The starting design is a 91-residue helical minibinder, modelled against RNA polymerase subunit sigma-24 from Pseudonocardiaceae.

Target sequence: MDGDIRQRLVYGDHNALAEVYDSHGATVYAVALCVTGDAAVASEITVNAFVRLWDRPLTFDLSQASLQCWLAMTAHRLAVQWLRQNDPAPGERVAAERPVALAALPDLTRQAIELAYFDGRTYQQIAVELGIPAGTAKARLRAGLRELAAAL

Starting design: MSDEEFNALNPVLFPTMASIYSDDPELEEKIIFKAFKIHEKRINKRKAKALKGADKLSKKDRKKAEKKVGKKIKFNPRELMTILLKLVLEA

Folding the sequences together gives this model.
Amino acid sequence: MDGDIRQRLVYGDHNALAEVYDSHGATVYAVALCVTGDAAVASEITVNAFVRLWDRPLTFDLSQASLQCWLAMTAHRLAVQWLRQNDPAPGERVAAERPVALAALPDLTRQAIELAYFDGRTYQQIAVELGIPAGTAKARLRAGLRELAAAL
Amino acid sequence: MSDEEFNALNPVLFPTMASIYSDDPELEEKIIFKAFKIHEKRINKRKAKALKGADKLSKKDRKKAEKKVGKKIKFNPRELMTILLKLVLEA
Repeated sequence: MDGDIRQRLVYGDHNALAEVYDSHGATVYAVALCVTGDAAVASEITVNAFVRLWDRPLTFDLSQASLQCWLAMTAHRLAVQWLRQNDPAPGERVAAERPVALAALPDLTRQAIELAYFDGRTYQQIAVELGIPAGTAKARLRAGLRELAAAL
Repeated sequence: MSDEEFNALNPVLFPTMASIYSDDPELEEKIIFKAFKIHEKRINKRKAKALKGADKLSKKDRKKAEKKVGKKIKFNPRELMTILLKLVLEA
């Protein structure tokens, strides 16, 4: 199935691309949206992931991943690139709703997660901005995820 | 946690992961890949269980049953994010 789709894409079969989009487009969008938190950006990343598949179908290696997994990883990669290249202005990622669980975190943990979420900071950048060791910044981010996960 | 609280939490996970794994993006990709494979395996098991006995149906009725199951048993973003979060915290 995936091997047939790959071959059809190599030969320029538009129906193959449409079939892939219909089967996996929602998953690709969900990954991009979860990573970026921005519906418009997630839509753009979704398009770009399928453009990459269309332009270079040979980069899709069936021995390594299913088509769904390859597309999801591609969306993730594009979304991480977006976060790192686009240092959003404060509040740019403000969805209409703030996570209630985020407000309940201890101040230092919340501060680190907010820098990652709203400003796209790496743990090393967080360390510099807060004047703390890099290992401490990373530990605060993990502690924050652990607190948020406890509600699940 | 309510569905509303989970949906509000969901956007935070990936930016935080991107921050944590900024110096090891290959590991982050492996964790995402593993989460997707786990979820896909669970979906396939649920579909197989729902189609138990369908091999005794006519070809038409089996195809109809498979289509009905495919509409009901789908990739679930909440379950995927829960699997992913668990993998991140275990690593």

The binder's helix 1 lies along the target's Y117, L141, L145 and L148, with binder S19 hydrogen bonding to the backbone of target R121 and Y123. Helix 2 sets I32, F33 and F36 against a target surface that includes C69, A72 and M73, while its E29 forms a salt bridge with target R77. Helix 4 meets the target between R142 and A149. All structures here are predictions, and each change in binding is a computer model's assessment of them, not a measurement.

The first step combines two substitutions, P15R in helix 1 and L85T in helix 4. The proline rests against the target's Y117, and the leucine against its L145 and A149. Predicted affinity increases, and this variant becomes the running best. R15 keeps the tyrosine contact, hydrogen bonds to the backbone of target L83 and forms a salt bridge with target D87, while T85 retains the leucine's partners. The arginine's long polar reach is a plausible cause, but neither substitution is tested alone.

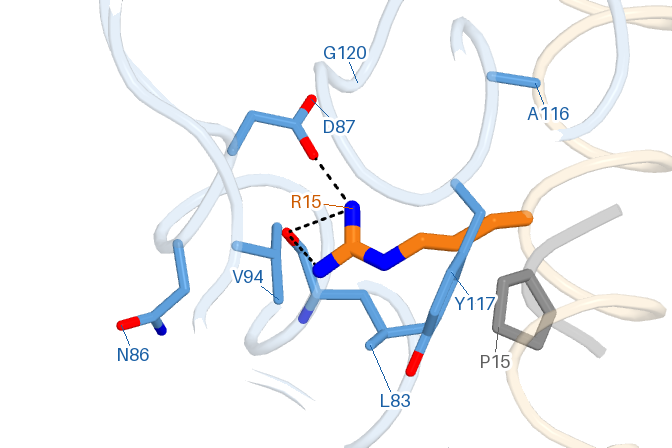
P15R near target L83, D87 and Y117, with the old side chain in gray, the new one in orange and target residues in blue. Each close-up shows one of several predicted models, with close polar atoms joined by dashes; the text counts only contacts that most of the models share.

Next come L9M in helix 1 and E40D in helix 2. L9 touches the target's L148, and E40 hydrogen bonds to its S66. The modelled interaction is about as strong as before, so neither is kept. Methionine also reaches target P99 and L152, and aspartate preserves the hydrogen bond while meeting target C69. Both seem to do much the same job as their predecessors.

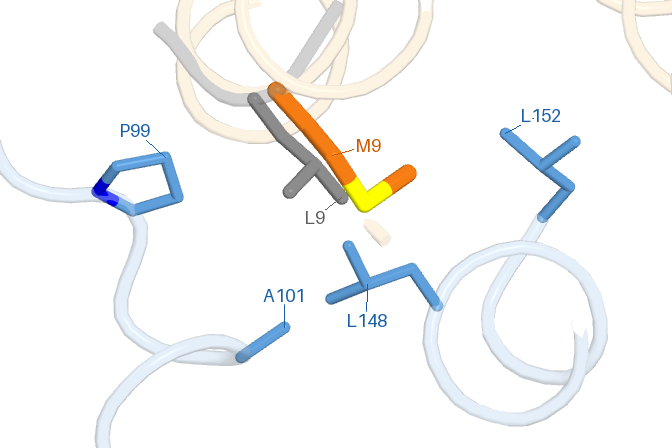
L9M beside target P99, L148 and L152.

L9I replaces the same leucine, lying against target L148, with its isomer. Predicted affinity holds steady, and leucine stays. Isoleucine keeps that contact and adds target P99, suggesting that the site accepts various medium-sized nonpolar side chains.

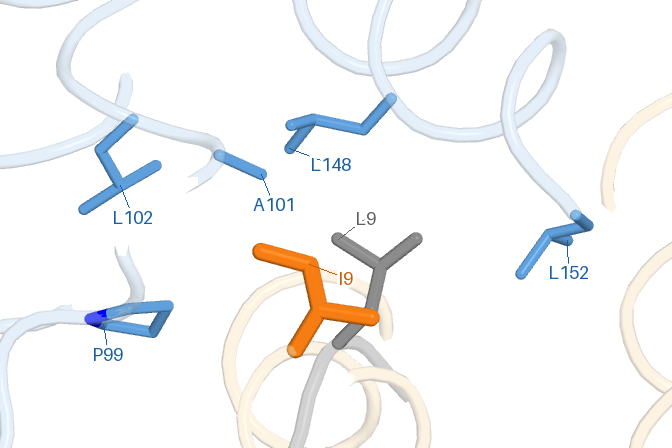
L9I with target P99, L102, L148 and L152.

V12F puts an aromatic ring in helix 1, where valine contacts the target's P99 and Y117. There is no real change in computed affinity, and the running best stands. The ring extends to target L102, I113 and F118, but binder T16 loses its own contact with I113. The larger residue may be partly redistributing the packing.

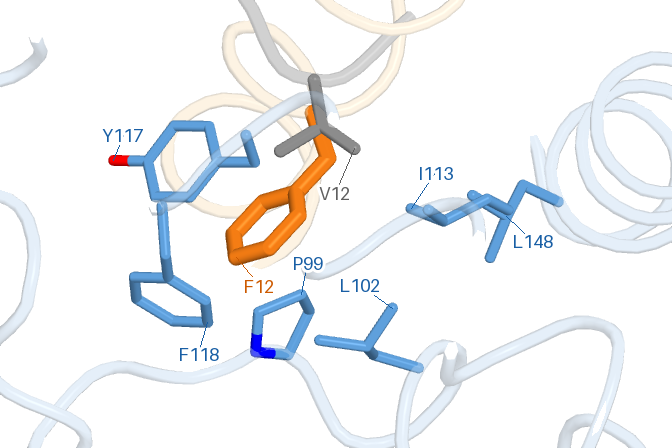
V12F among target P99, L102, I113, Y117 and F118.

Further along helix 1, F14N exchanges a ring that touches the target's C34, V35 and H76 for a small amide. The modelled interaction gets stronger, and N14 is carried forward. Asparagine stays against target V35 and hydrogen bonds to the backbone of both C34 and V35. Even a nonpolar target residue has a polar backbone, and here an amide that pairs with it probably fits better than a ring that can only cover it.

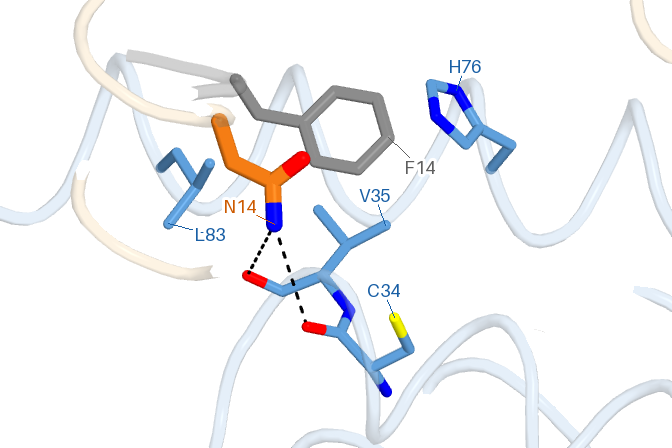
F14N next to target C34, V35 and H76.

T85V swaps a hydroxyl for a methyl group in helix 4, where threonine meets target L145 and A149. Predicted affinity is essentially unchanged, so threonine remains. Valine touches only L145, and the hydroxyl it replaces appears to matter little.

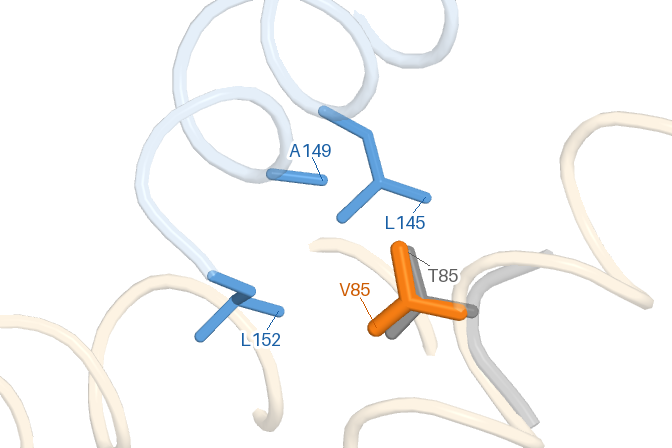
T85V near target L145, A149 and L152.

The following step, L80Y, alters a helix 4 leucine that has no consistent contact with the target. Predicted affinity increases greatly, giving a new running best. The tyrosine lies against target H76 and hydrogen bonds to it. Elsewhere, the backbone of binder Y21 gains a hydrogen bond to target R84, while binder N14 loses its bond to target V35 but keeps the one to C34. The gain likely comes from tyrosine spanning a gap that leucine cannot, offering the histidine both a ring and a hydroxyl.

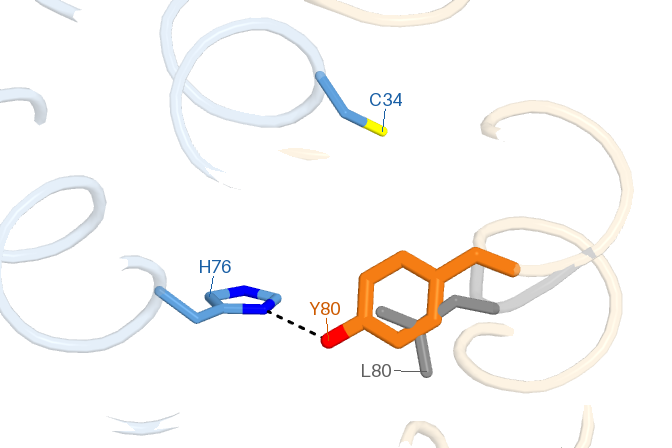
L80Y alongside target C34 and H76.

F75L changes a binder loop residue whose ring covers the target's A30, V31 and C34. The modelled interaction gets weaker, and phenylalanine is retained. Leucine only grazes target T27, A30 and V31, and no longer reaches C34. These small side chains probably form a shallow surface that a broad ring covers more fully.

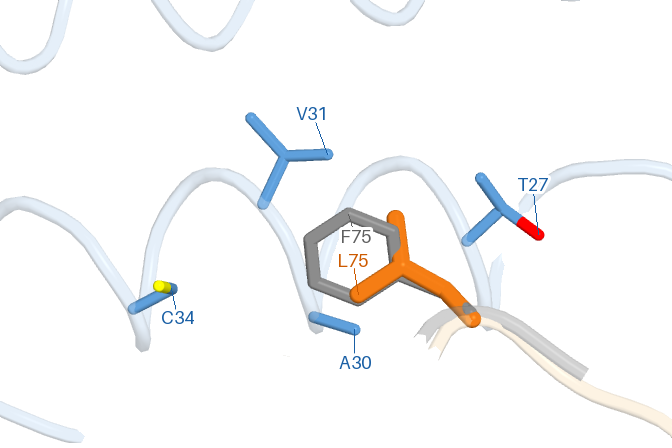
F75L facing target T27, A30, V31 and C34.

N14G removes the binder side chain that hydrogen bonds to the backbone of target C34 and leans on V35. Predicted affinity decreases sharply, so N14 stays. Glycine makes neither contact and merely brushes target L83; its flexibility may also destabilize helix 1. Since phenylalanine and glycine both trail asparagine, the position seems to reward a well-placed polar group beyond any relief from bulk.

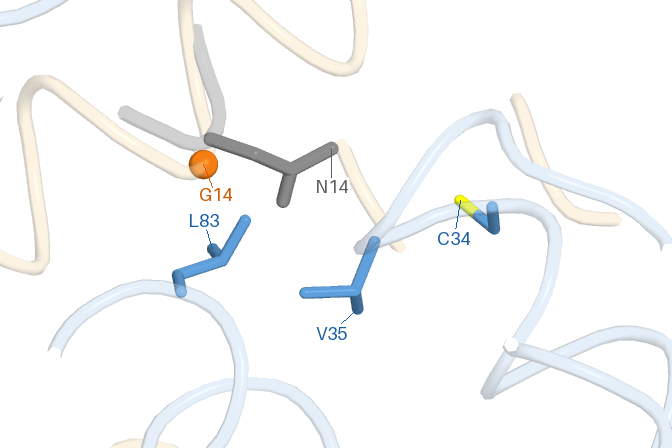
N14G with target C34, V35 and L83.

At the binder's N-terminus, M1A shortens a methionine that sits against target A151 and L152. Computed affinity stays about level, and the substitution is set aside. Alanine hardly reaches those residues, while binder E5 picks up contacts with target P99 and V100. Either the methionine contributes little or the new contacts compensate.

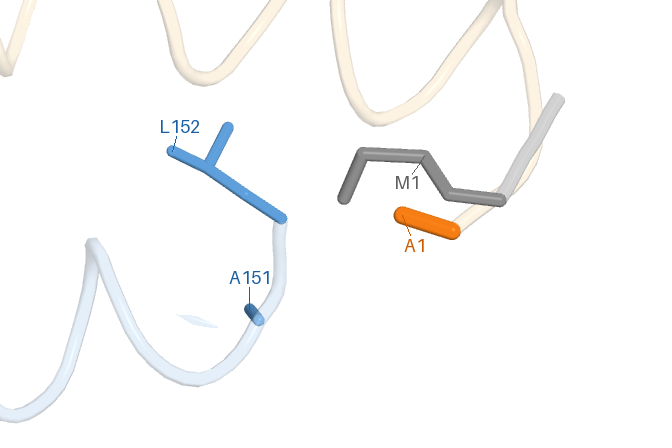
M1A beside target A151 and L152.

A18V and I20F arrive together in helix 1. A18 hydrogen bonds through its backbone to target R84, and I20 nestles among target K138, L141 and R142. The pair leaves predicted affinity about where it was and is not adopted. Valine touches target V80, L83 and R84, whereas phenylalanine loses L141. A gain and a loss may cancel, or both substitutions may be neutral.

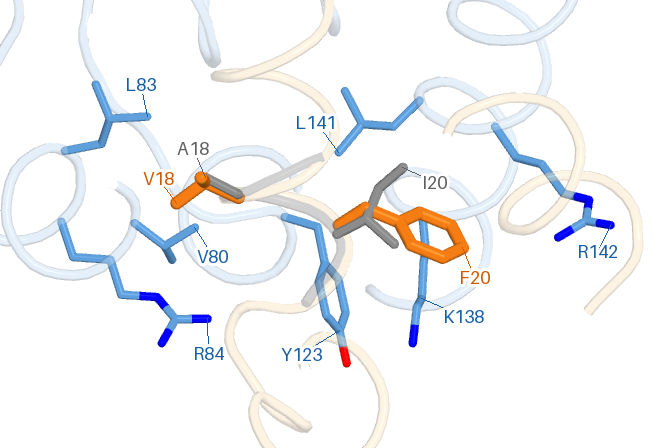
A18V and I20F with target V80, L83, R84, K138, L141 and R142.

In helix 4, T82V replaces a threonine that just skims the target's L152. The modelled interaction is neither clearly stronger nor weaker, leaving the running best in place. Valine settles more fully against L152, but this contact at the very end of the target chain seems to be worth little.

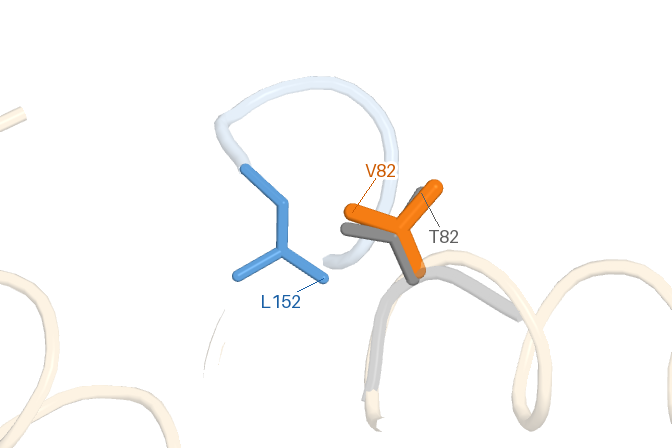
T82V next to target L152.

Another step joins L13I with F75L. Binder L13, in helix 1, contacts target L145, L148 and L152, and binder F75 covers target A30, V31 and C34. Predicted affinity decreases, and both substitutions are dropped. I13 keeps the same partners, but L75 holds only A30. Because F75L also lowers predicted affinity on its own, it is the likelier cause.

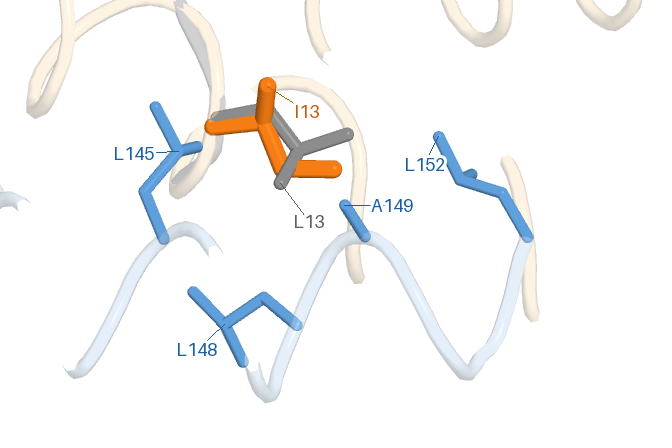
L13I among target L145, L148 and L152.

I20V trims a methyl group from the helix 1 residue lying against target K138, L141 and R142. Computed affinity is much the same, and isoleucine remains. Valine reaches all of those residues, so the extra carbon appears dispensable.

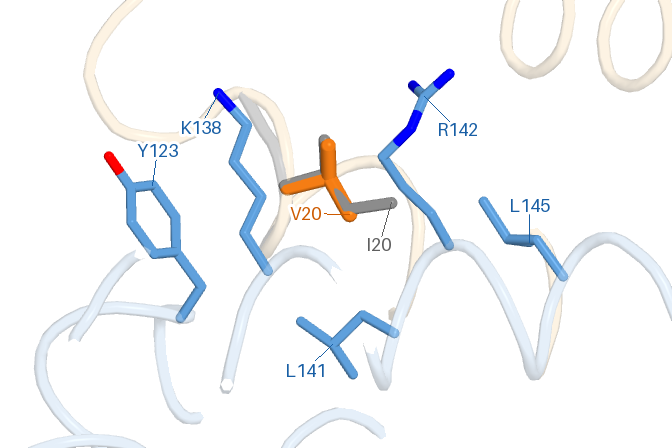
I20V near target K138, L141 and R142.

At the binder's C-terminus, A91Y enlarges an alanine in only glancing contact with target R142. The modelled interaction keeps about the same strength, and the tyrosine is not carried forward. It too only brushes R142, perhaps because a chain end does little to hold a ring in place.

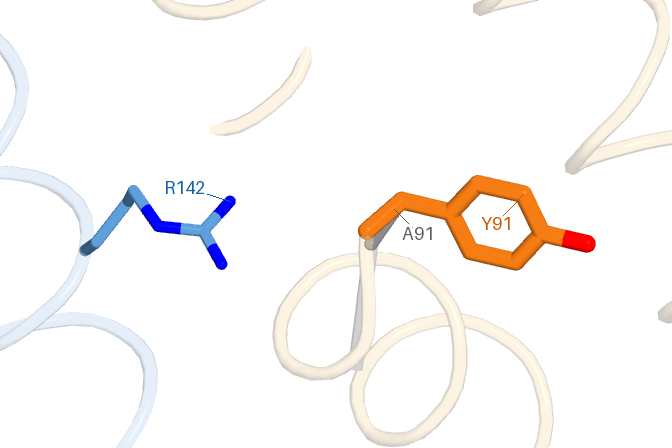
A91Y beside target R142.

M81F replaces a flexible helix 4 methionine that touches target C34 with a rigid ring. Predicted affinity decreases, so methionine is kept. Phenylalanine contacts more of the target, adding V31, V35 and H76, but binder N14 loses its hydrogen bond to the backbone of target C34, and binder R15 its bond to that of target N86. The ring probably crowds this region, disturbing polar contacts worth more than the added packing.

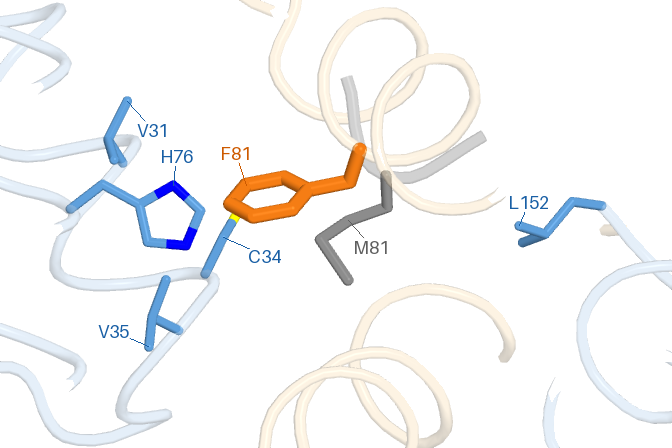
M81F among target V31, C34, V35 and H76.

The best design overall carries F14N, P15R, L80Y and L85T. Its predicted affinity is far higher than that of the starting design, and its interface is modelled with confidence.

Final design: MSDEEFNALNPVLNRTMASIYSDDPELEEKIIFKAFKIHEKRINKRKAKALKGADKLSKKDRKKAEKKVGKKIKFNPREYMTILTKLVLEA

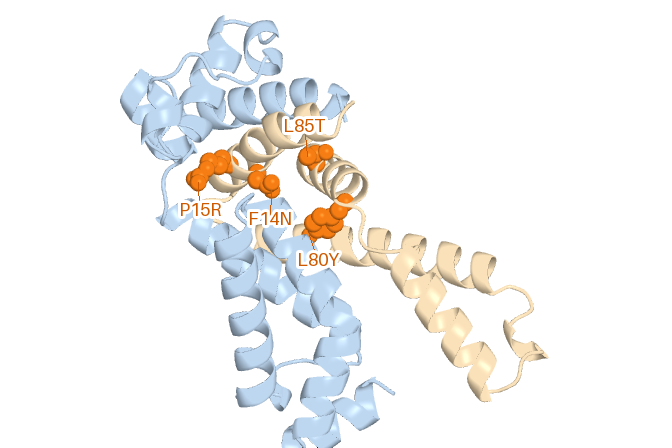
The whole final complex, with the target in pale blue, the binder in pale orange and the side chains of F14N, P15R, L80Y and L85T as orange spheres.

The predictions are most sensitive around the target's A30 to V35 and the nearby H76. There they favor a binder with asparagine at 14 to hydrogen bond to the target backbone, tyrosine at 80 to engage the histidine, a broad ring at 75, and methionine over phenylalanine at 81. Arginine at binder position 15, reaching the backbone of target L83 and N86, also appears useful, though its effect is not separated from that of L85T. The hydrogen bonds of binder S19 and the nonpolar face of helix 2 are present in both the starting and final designs, but go untested.

Binder positions 9, 12 and 20 accept the nonpolar alternatives tried, 82 and 85 take threonine or valine, and the substitutions at the chain ends make little computed difference. The predictions disfavor glycine or phenylalanine at 14, a smaller side chain such as leucine at 75, and bulk near target C34 that adds contact at the expense of hydrogen bonds.